An antibody Fv against a retrotransposon Pol polyprotein

The target was a sequence, possibly a single domain, from the retrovirus-related Pol polyprotein of transposon TNT 1-94 in Lithospermum erythrorhizon: MGGKSLKVENFTRRNSFSLWQIKVRALLKREGFWTPLLKPAPNPEPENMAHSMLLLSLEDDIIAEVSEQDIVAELWCKLENLYMTKSLTNKLILKQRLFGLRM

The starting Fv was: VH: QVQLQQSGDDLVKPGASVKLSCKASGYTFTDYWMDWIKQRPGQGLEWIGRIYPGNGETYYNEIFKGKATLTVDISSSTAYIQLSSLSSEDSAVYFCARGDRRYPSDAYWGQGTSVTVSS VL: DIQMTQSPASLSASVGETVTITCRTSGDVFFPLAWYQQKQGKSPQLLVYNAEFLEDGVPSRFSGSGSVTQYTLKISSLQPEDFGNYYCQHKTYSSYTFGGGTKVEIK

Here is the predicted structure of the unmutated complex.
Amino acid sequence: MGGKSLKVENFTRRNSFSLWQIKVRALLKREGFWTPLLKPAPNPEPENMAHSMLLLSLEDDIIAEVSEQDIVAELWCKLENLYMTKSLTNKLILKQRLFGLRM
Amino acid sequence: QVQLQQSGDDLVKPGASVKLSCKASGYTFTDYWMDWIKQRPGQGLEWIGRIYPGNGETYYNEIFKGKATLTVDISSSTAYIQLSSLSSEDSAVYFCARGDRRYPSDAYWGQGTSVTVSS
Amino acid sequence: DIQMTQSPASLSASVGETVTITCRTSGDVFFPLAWYQQKQGKSPQLLVYNAEFLEDGVPSRFSGSGSVTQYTLKISSLQPEDFGNYYCQHKTYSSYTFGGGTKVEIK
Repeated sequence: MGGKSLKVENFTRRNSFSLWQIKVRALLKREGFWTPLLKPAPNPEPENMAHSMLLLSLEDDIIAEVSEQDIVAELWCKLENLYMTKSLTNKLILKQRLFGLRM
Repeated sequence: QVQLQQSGDDLVKPGASVKLSCKASGYTFTDYWMDWIKQRPGQGLEWIGRIYPGNGETYYNEIFKGKATLTVDISSSTAYIQLSSLSSEDSAVYFCARGDRRYPSDAYWGQGTSVTVSS
Repeated sequence: DIQMTQSPASLSASVGETVTITCRTSGDVFFPLAWYQQKQGKSPQLLVYNAEFLEDGVPSRFSGSGSVTQYTLKISSLQPEDFGNYYCQHKTYSSYTFGGGTKVEIK
């Protein structure tokens, strides 16, 4: 329903995945949809709502990349796999190249 | 009832290959990940890799790339691991475990298959 | 990859004591750690998932807690059947990491 608005900016390839993830987790907790990511329940409706909230927090080109993840916990894990590890690795590689950590 | 039945123990020579199986029953084989875990005698647990039978998507621990190959046969609900170029370091118990898409833990494990590599 | 440091490597305790096992991660994790028990010659058994949730059938004397980079398994009122090895575990979409293990021996 249009009475609630998402206050978190969408995740894009240009903003911080880590900061976005912190904010979205806070939103999901506030709205009562964090627990469905962690603990399976017989009623799928809260899990489906959490999935929708997460998906709608993504820019369109990112949605296209993760559209096959129809389970919210799996979607969250896929996003981490694609964007958290790669970003951290790139930062560490750049630091190693700039400062010559082998030396 | 979810069950993972692993193939019998093997005694093999260095340099050979072995293919171990894990037959699944009691659930829809294509809807869950299958993880493979190695445990050398007296040692801890070491993840080898995982495969999703529904689409063949496969991930490996870097140290097992080139050593282990994961496959499935959907028609028999069986997962396989092939270990190549065997050496004494490969002597271990190998477990299969079912990975749930919904949470990050494996609640169901096979009984393990012991592989012994001896000259 | 997330690295995990599990401590202690071994401990001895008497029946009825409370013991604590700790797992530290090299970075923040979304799916908080799981804990497994493995008795000699047996397959691992899941005790705790997502840091704090007990798997069905696990006695309530087991509890998990922790967040960010430090996670704990607590065994209250240790029983003879609780001796064995304990492992923490972290999983991403594409990788799986176990802690080094803790051997729990009953005096």

All structures and binding effects described here were computed, not measured. Antibody residues carry H: or L: for the heavy or light chain and are numbered sequentially along each; unprefixed residues belong to the target.

The site was largely helical. In the starting model, L:F30 and L:F31 covered a hydrophobic patch of W34, L37, A73, W76 and C77, while L:N50 and L:F53 met L38, and L:Y93 and L:S94 reached N81. The heavy chain touched the loop at P40 and supplied salt bridges: H:R101 to D70 and E74, H:R102 to E47, and H:E57 to K78. Each candidate was made from the parent sequence, the best design up to that point, and compared with it.

The L:Y93E variant, altered in CDR-L3, was predicted to bind less strongly than the parent sequence. The tyrosine had lain against E74, C77, K78 and N81, whereas the mutant could not be placed reliably. Glutamate probably gave up that broad contact and brought like charge near E74.

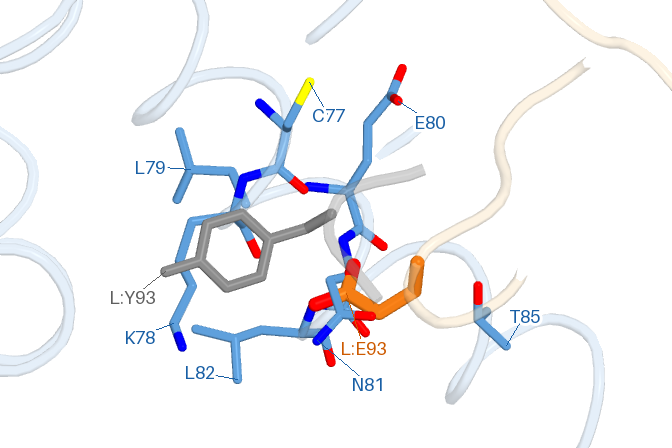
L:Y93E laid onto the parent pose near C77, K78 and N81, with the old side chain gray, the new one orange and target residues blue. Dashes in these pictures mark polar contacts in a single prediction; the text follows the consensus of the predictions, so the two can differ.

The candidate carrying H:R102E and L:F31G performed far worse in the prediction, and its pose was uncertain. In CDR-H3, the arginine had touched P40 and I71 and paired with E47; in CDR-L1, the phenylalanine had covered A73 and C77. Charge repulsion and the missing ring could both have contributed.

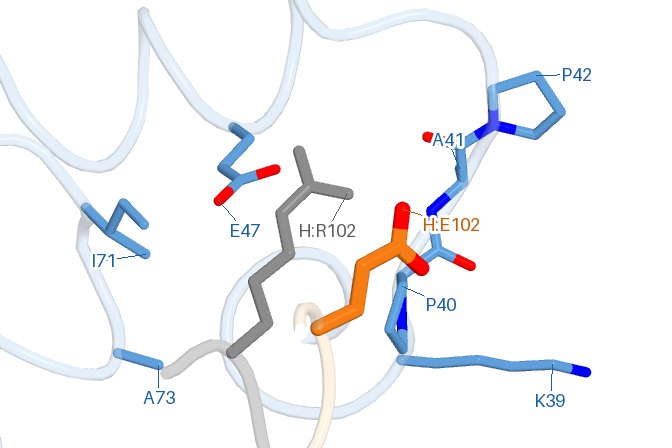
H:R102E laid onto the parent pose, with P40, E47 and I71.

As a result of H:R102Q alone, predicted affinity decreased. Again no dependable pose emerged. Glutamine is polar but cannot form a salt bridge, which suggested that the position needed arginine's charge or reach toward E47, and not merely the absence of an acid.

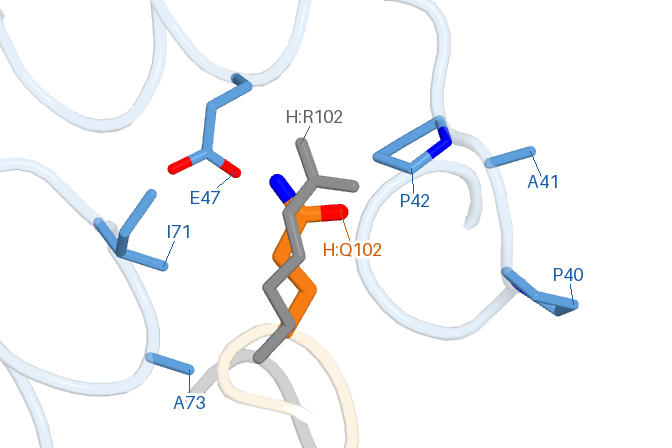
H:R102Q near P40, E47 and I71.

With L:F30M, the modelled complex stayed about as strong as before. The methionine in CDR-L1 retained W76 and E80 but exchanged W34, L37 and C77 for Q21 and R25, while L:F31 picked up L37. A flexible nonpolar chain apparently offered comparable packing, but the parent sequence was kept.

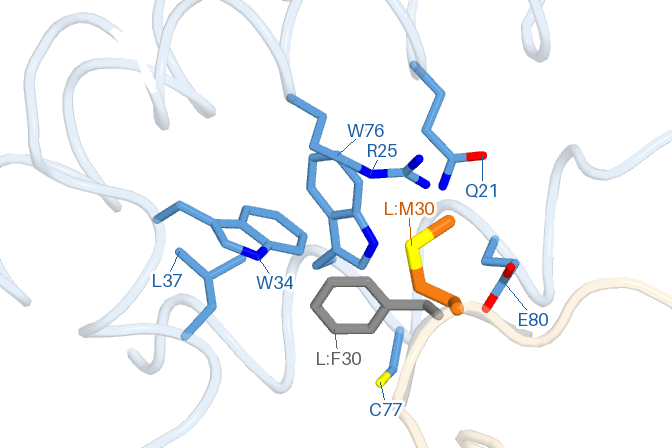
L:F30M among Q21, R25, W34, W76 and E80.

For L:F30R with L:Y49E, computed binding was much lower. Neither new residue could be located with confidence. Arginine put a charge where a ring had met W34 and W76, close to the like-charged R25, and glutamate replaced a framework tyrosine that had only grazed L38, K39 and P40. The first seemed the likelier cause, though the two were not separated.

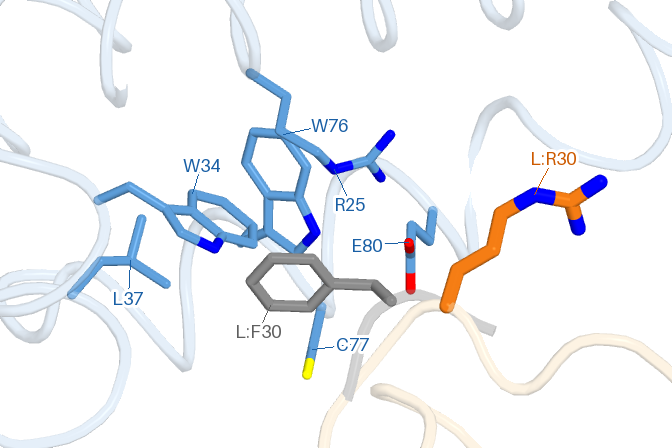
L:F30R near R25, W34 and W76.

Binding was evaluated for L:N50L in CDR-L2, which was predicted to hurt it. The asparagine had touched L38 and hydrogen-bonded to its backbone. Leucine is similar in size but its side chain cannot make that bond, a plausible explanation, although the mutant's binding geometry remained unresolved.

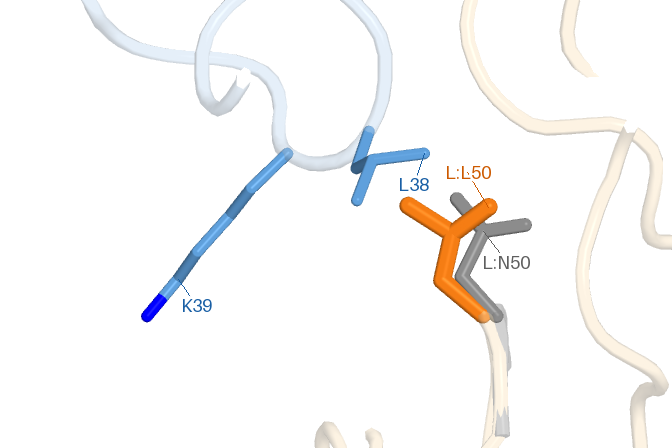
L:N50L laid onto the parent pose beside L38 and K39.

The variant with L:F30W and L:Y93D appeared in the model to bind far less strongly, and yielded no trustworthy pose. Aspartate, like glutamate before it, put an acid in place of the ring beside E74 and C77. Tryptophan may also have crowded W34 and W76, but its share was unknown.

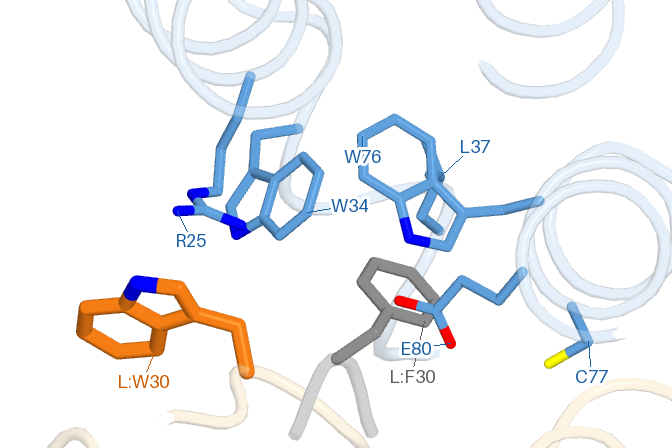
L:F30W laid onto the parent pose among W34, L37 and W76.

Against the target, the H:P104F form was predicted to perform better than the parent sequence. The CDR-H3 proline had made no consistent contact, whereas phenylalanine reached C77. Neighbouring H:Y103 gained packing on L38 and K39 and a hydrogen bond to the K39 backbone, although H:R102 left P40 and L:Y93 left E74. Added nonpolar contact, and perhaps a less constrained loop, seemed to outweigh those losses. This candidate became the parent sequence.

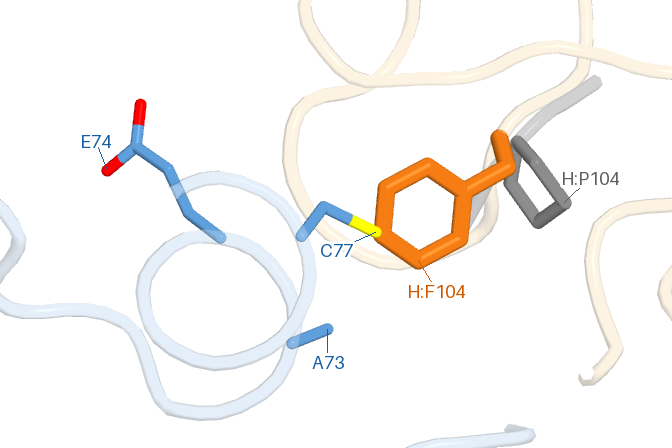
H:P104F beside A73, E74 and C77.

As a result of H:A107D and L:Y93L together, computed affinity fell. Position H:107 in CDR-H3 had no stable contact before or after. The leucine kept C77 and K78 and added E74 but missed N81, while H:W33 gained a hydrogen bond to E74 and L:Y49 lost K39. Leucine's shorter reach may have mattered, as may an indirect effect of the aspartate on its loop.

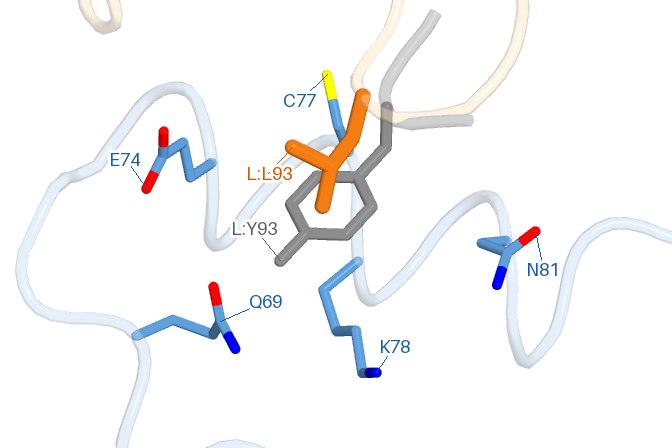
L:Y93L with E74, C77, K78 and N81.

Owing to L:F31W and L:F53S, the predicted complex weakened. L:F31 had by now settled on L38 and W76; tryptophan spread over L37, A73, W76 and C77. In CDR-L2, however, serine gave up the phenylalanine's hold on L38 and K39. The pose shifted, and H:Y103 also lost those residues. The larger ring evidently did not compensate, and might itself have driven the shift.

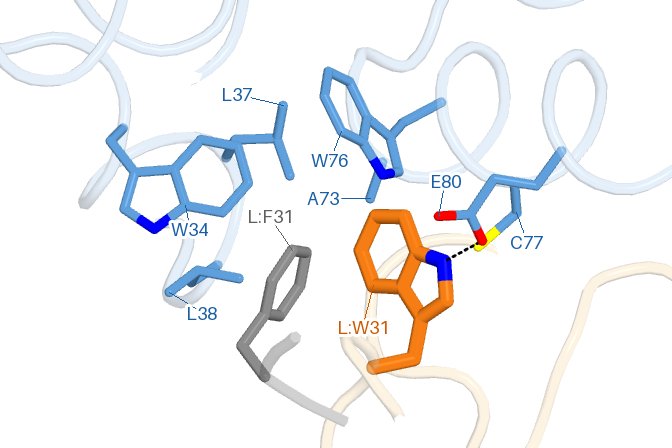
L:F31W among L37, A73, W76 and C77.

For H:R101F, predicted binding was lower. The arginine had bridged D70 and E74 and leaned on I71; the ring merely rested on E74 and C77, and H:Y103 lost its contacts with L38 and K39. Nonpolar packing seemed a poor substitute for charge pairing at this acidic spot.

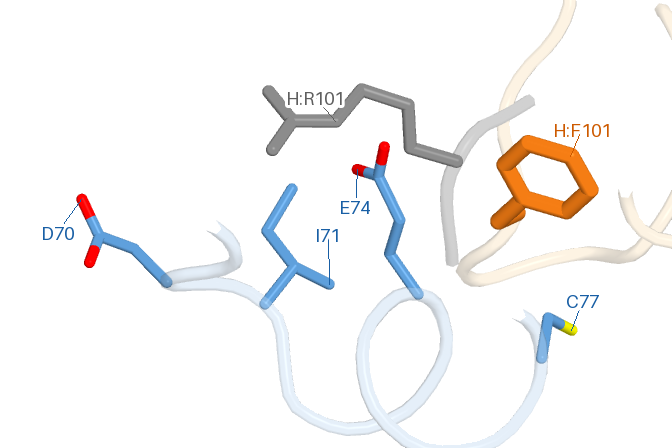
H:R101F near D70, I71, E74 and C77.

Binding was next evaluated for H:Y59G with L:F30L, which together hurt it in the prediction. In the current parent, L:F30 lay against R25; leucine instead met W34, W76 and E80. Glycine removed a CDR-H2 tyrosine that had only brushed K78 and N81, and the nearby salt bridge from H:E57 to K78 disappeared. The tyrosine may have supported that loop, but neither mutation was tested alone.

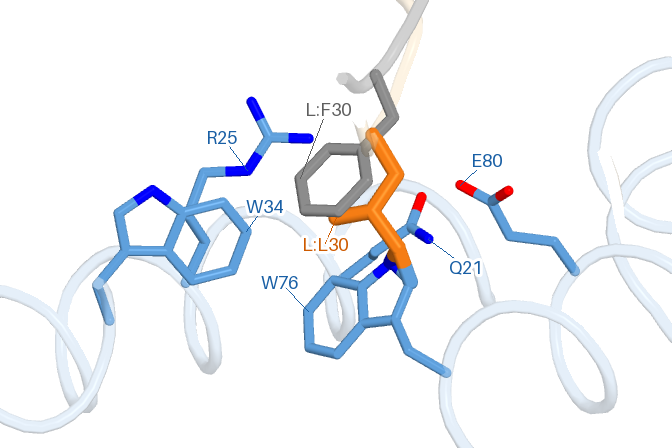
L:F30L with R25, W34, W76 and E80.

The L:N50Y variant was expected to bind less strongly than the parent sequence. Tyrosine preserved the hydrogen bond to the L38 backbone and extended to K39 and P40. Yet both H:Y103 and L:F53 lost L38, and H:Y103 lost its bond to K39, suggesting that the ring displaced its neighbours. Taken with L:N50L, this implied a need for a residue both compact and polar.

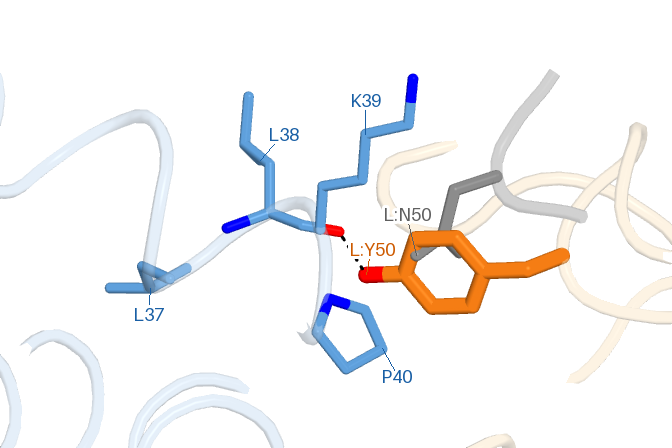
L:N50Y against L38, K39 and P40.

The form carrying H:T58I and L:P32F performed better in the prediction. Position H:58 in CDR-H2 made no lasting contact either way. In CDR-L1, phenylalanine replaced a similarly unengaged proline and reached L37, L38, W76 and C77. The pose shifted: H:R102 regained P40 and hydrogen-bonded to the A41 backbone, L:F31 met R25, and H:Y103 released L38 and K39. Filling the hydrophobic patch was the likelier source of the gain, though it was not isolated. Both mutations passed into the parent sequence.

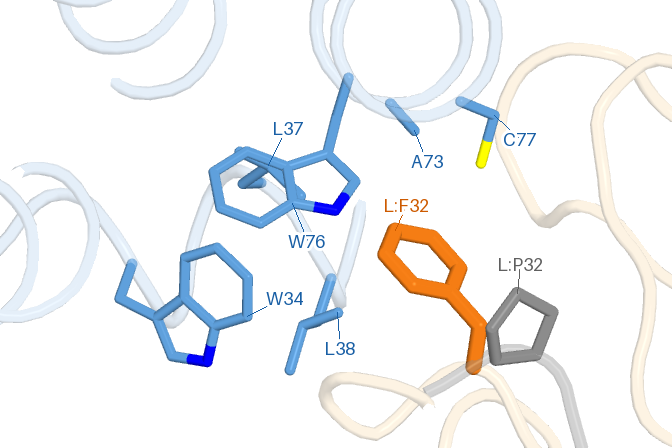
L:P32F against L37, L38, W76 and C77.

As a result of H:F104V and L:Y93V, modelled affinity decreased. H:F104 had covered E74 and C77, but valine scarcely reached C77. At L:93, valine kept C77 and K78 while losing E74 and N81, and H:R102 lost its bond to A41. Short branched side chains seemed unable to span this helix as the rings had, although the cost of each was unknown.

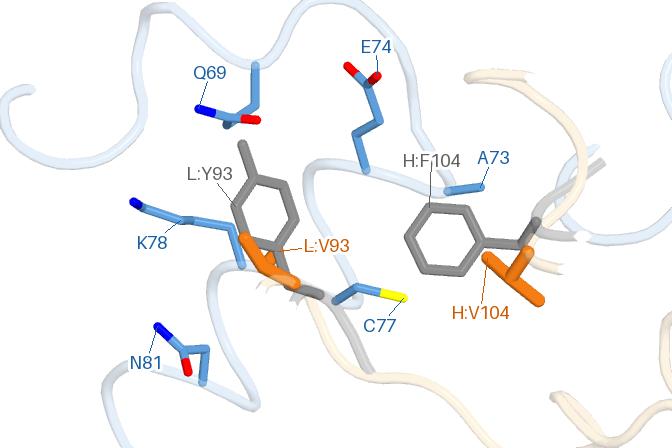
L:Y93V and H:F104V beside E74, C77, K78 and N81.

Owing to L:F32M, the predicted complex strengthened. Methionine kept L38 and W76 and traded L37 and C77 for W34, which L:F31 relinquished along with L38. H:F104 gained L37, and L:T92 met E80 and hydrogen-bonded to N81. The slimmer, flexible chain probably let the surrounding loops fit more closely, and the mutation was kept.

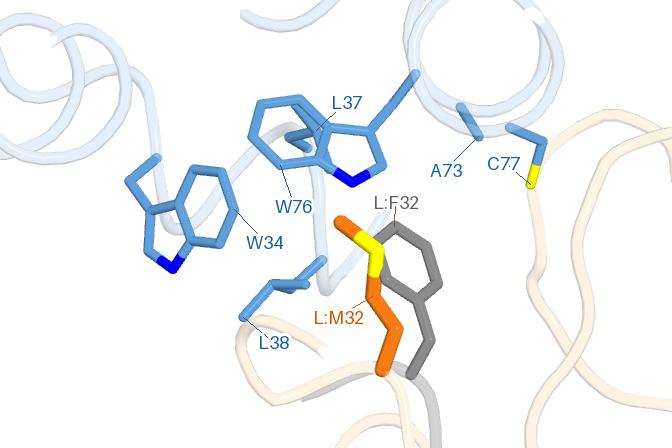
L:F32M among W34, L38 and W76.

That candidate was the best overall, with a confidently modelled interface and far better predicted binding than the start, from which it differed by H:T58I, H:P104F and L:P32M: VH: QVQLQQSGDDLVKPGASVKLSCKASGYTFTDYWMDWIKQRPGQGLEWIGRIYPGNGEIYYNEIFKGKATLTVDISSSTAYIQLSSLSSEDSAVYFCARGDRRYFSDAYWGQGTSVTVSS VL: DIQMTQSPASLSASVGETVTITCRTSGDVFFMLAWYQQKQGKSPQLLVYNAEFLEDGVPSRFSGSGSVTQYTLKISSLQPEDFGNYYCQHKTYSSYTFGGGTKVEIK

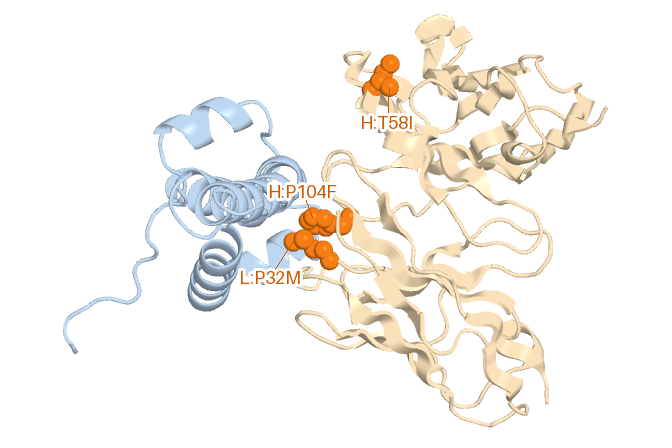
The final complex, with the target pale blue, the Fv pale orange and the side chains that differ from the start as orange spheres.

The predictions favored nonpolar coverage of the surface formed by W34, L37, L38, W76 and C77, with phenylalanine at H:104 and methionine, ahead of phenylalanine, at L:32. L:30 was suited by phenylalanine and, in the starting design, about equally by methionine. Around this core, they favored arginine at H:101 for D70 and E74, arginine at H:102 for E47, a compact asparagine at L:50 for the L38 backbone, and tyrosine at L:93 stretching from E74 to N81. The value of H:I58 remained unclear.

They disfavored removing either arginine's charge, placing an acid at L:93, and putting leucine or tyrosine at L:50. Shrinking the aromatic residues at L:31, L:53, L:93 or H:104 also fared poorly, though that evidence came from paired mutations. Extra contacts at one residue did not ensure a predicted gain; the fit of its neighbours appeared to count as well.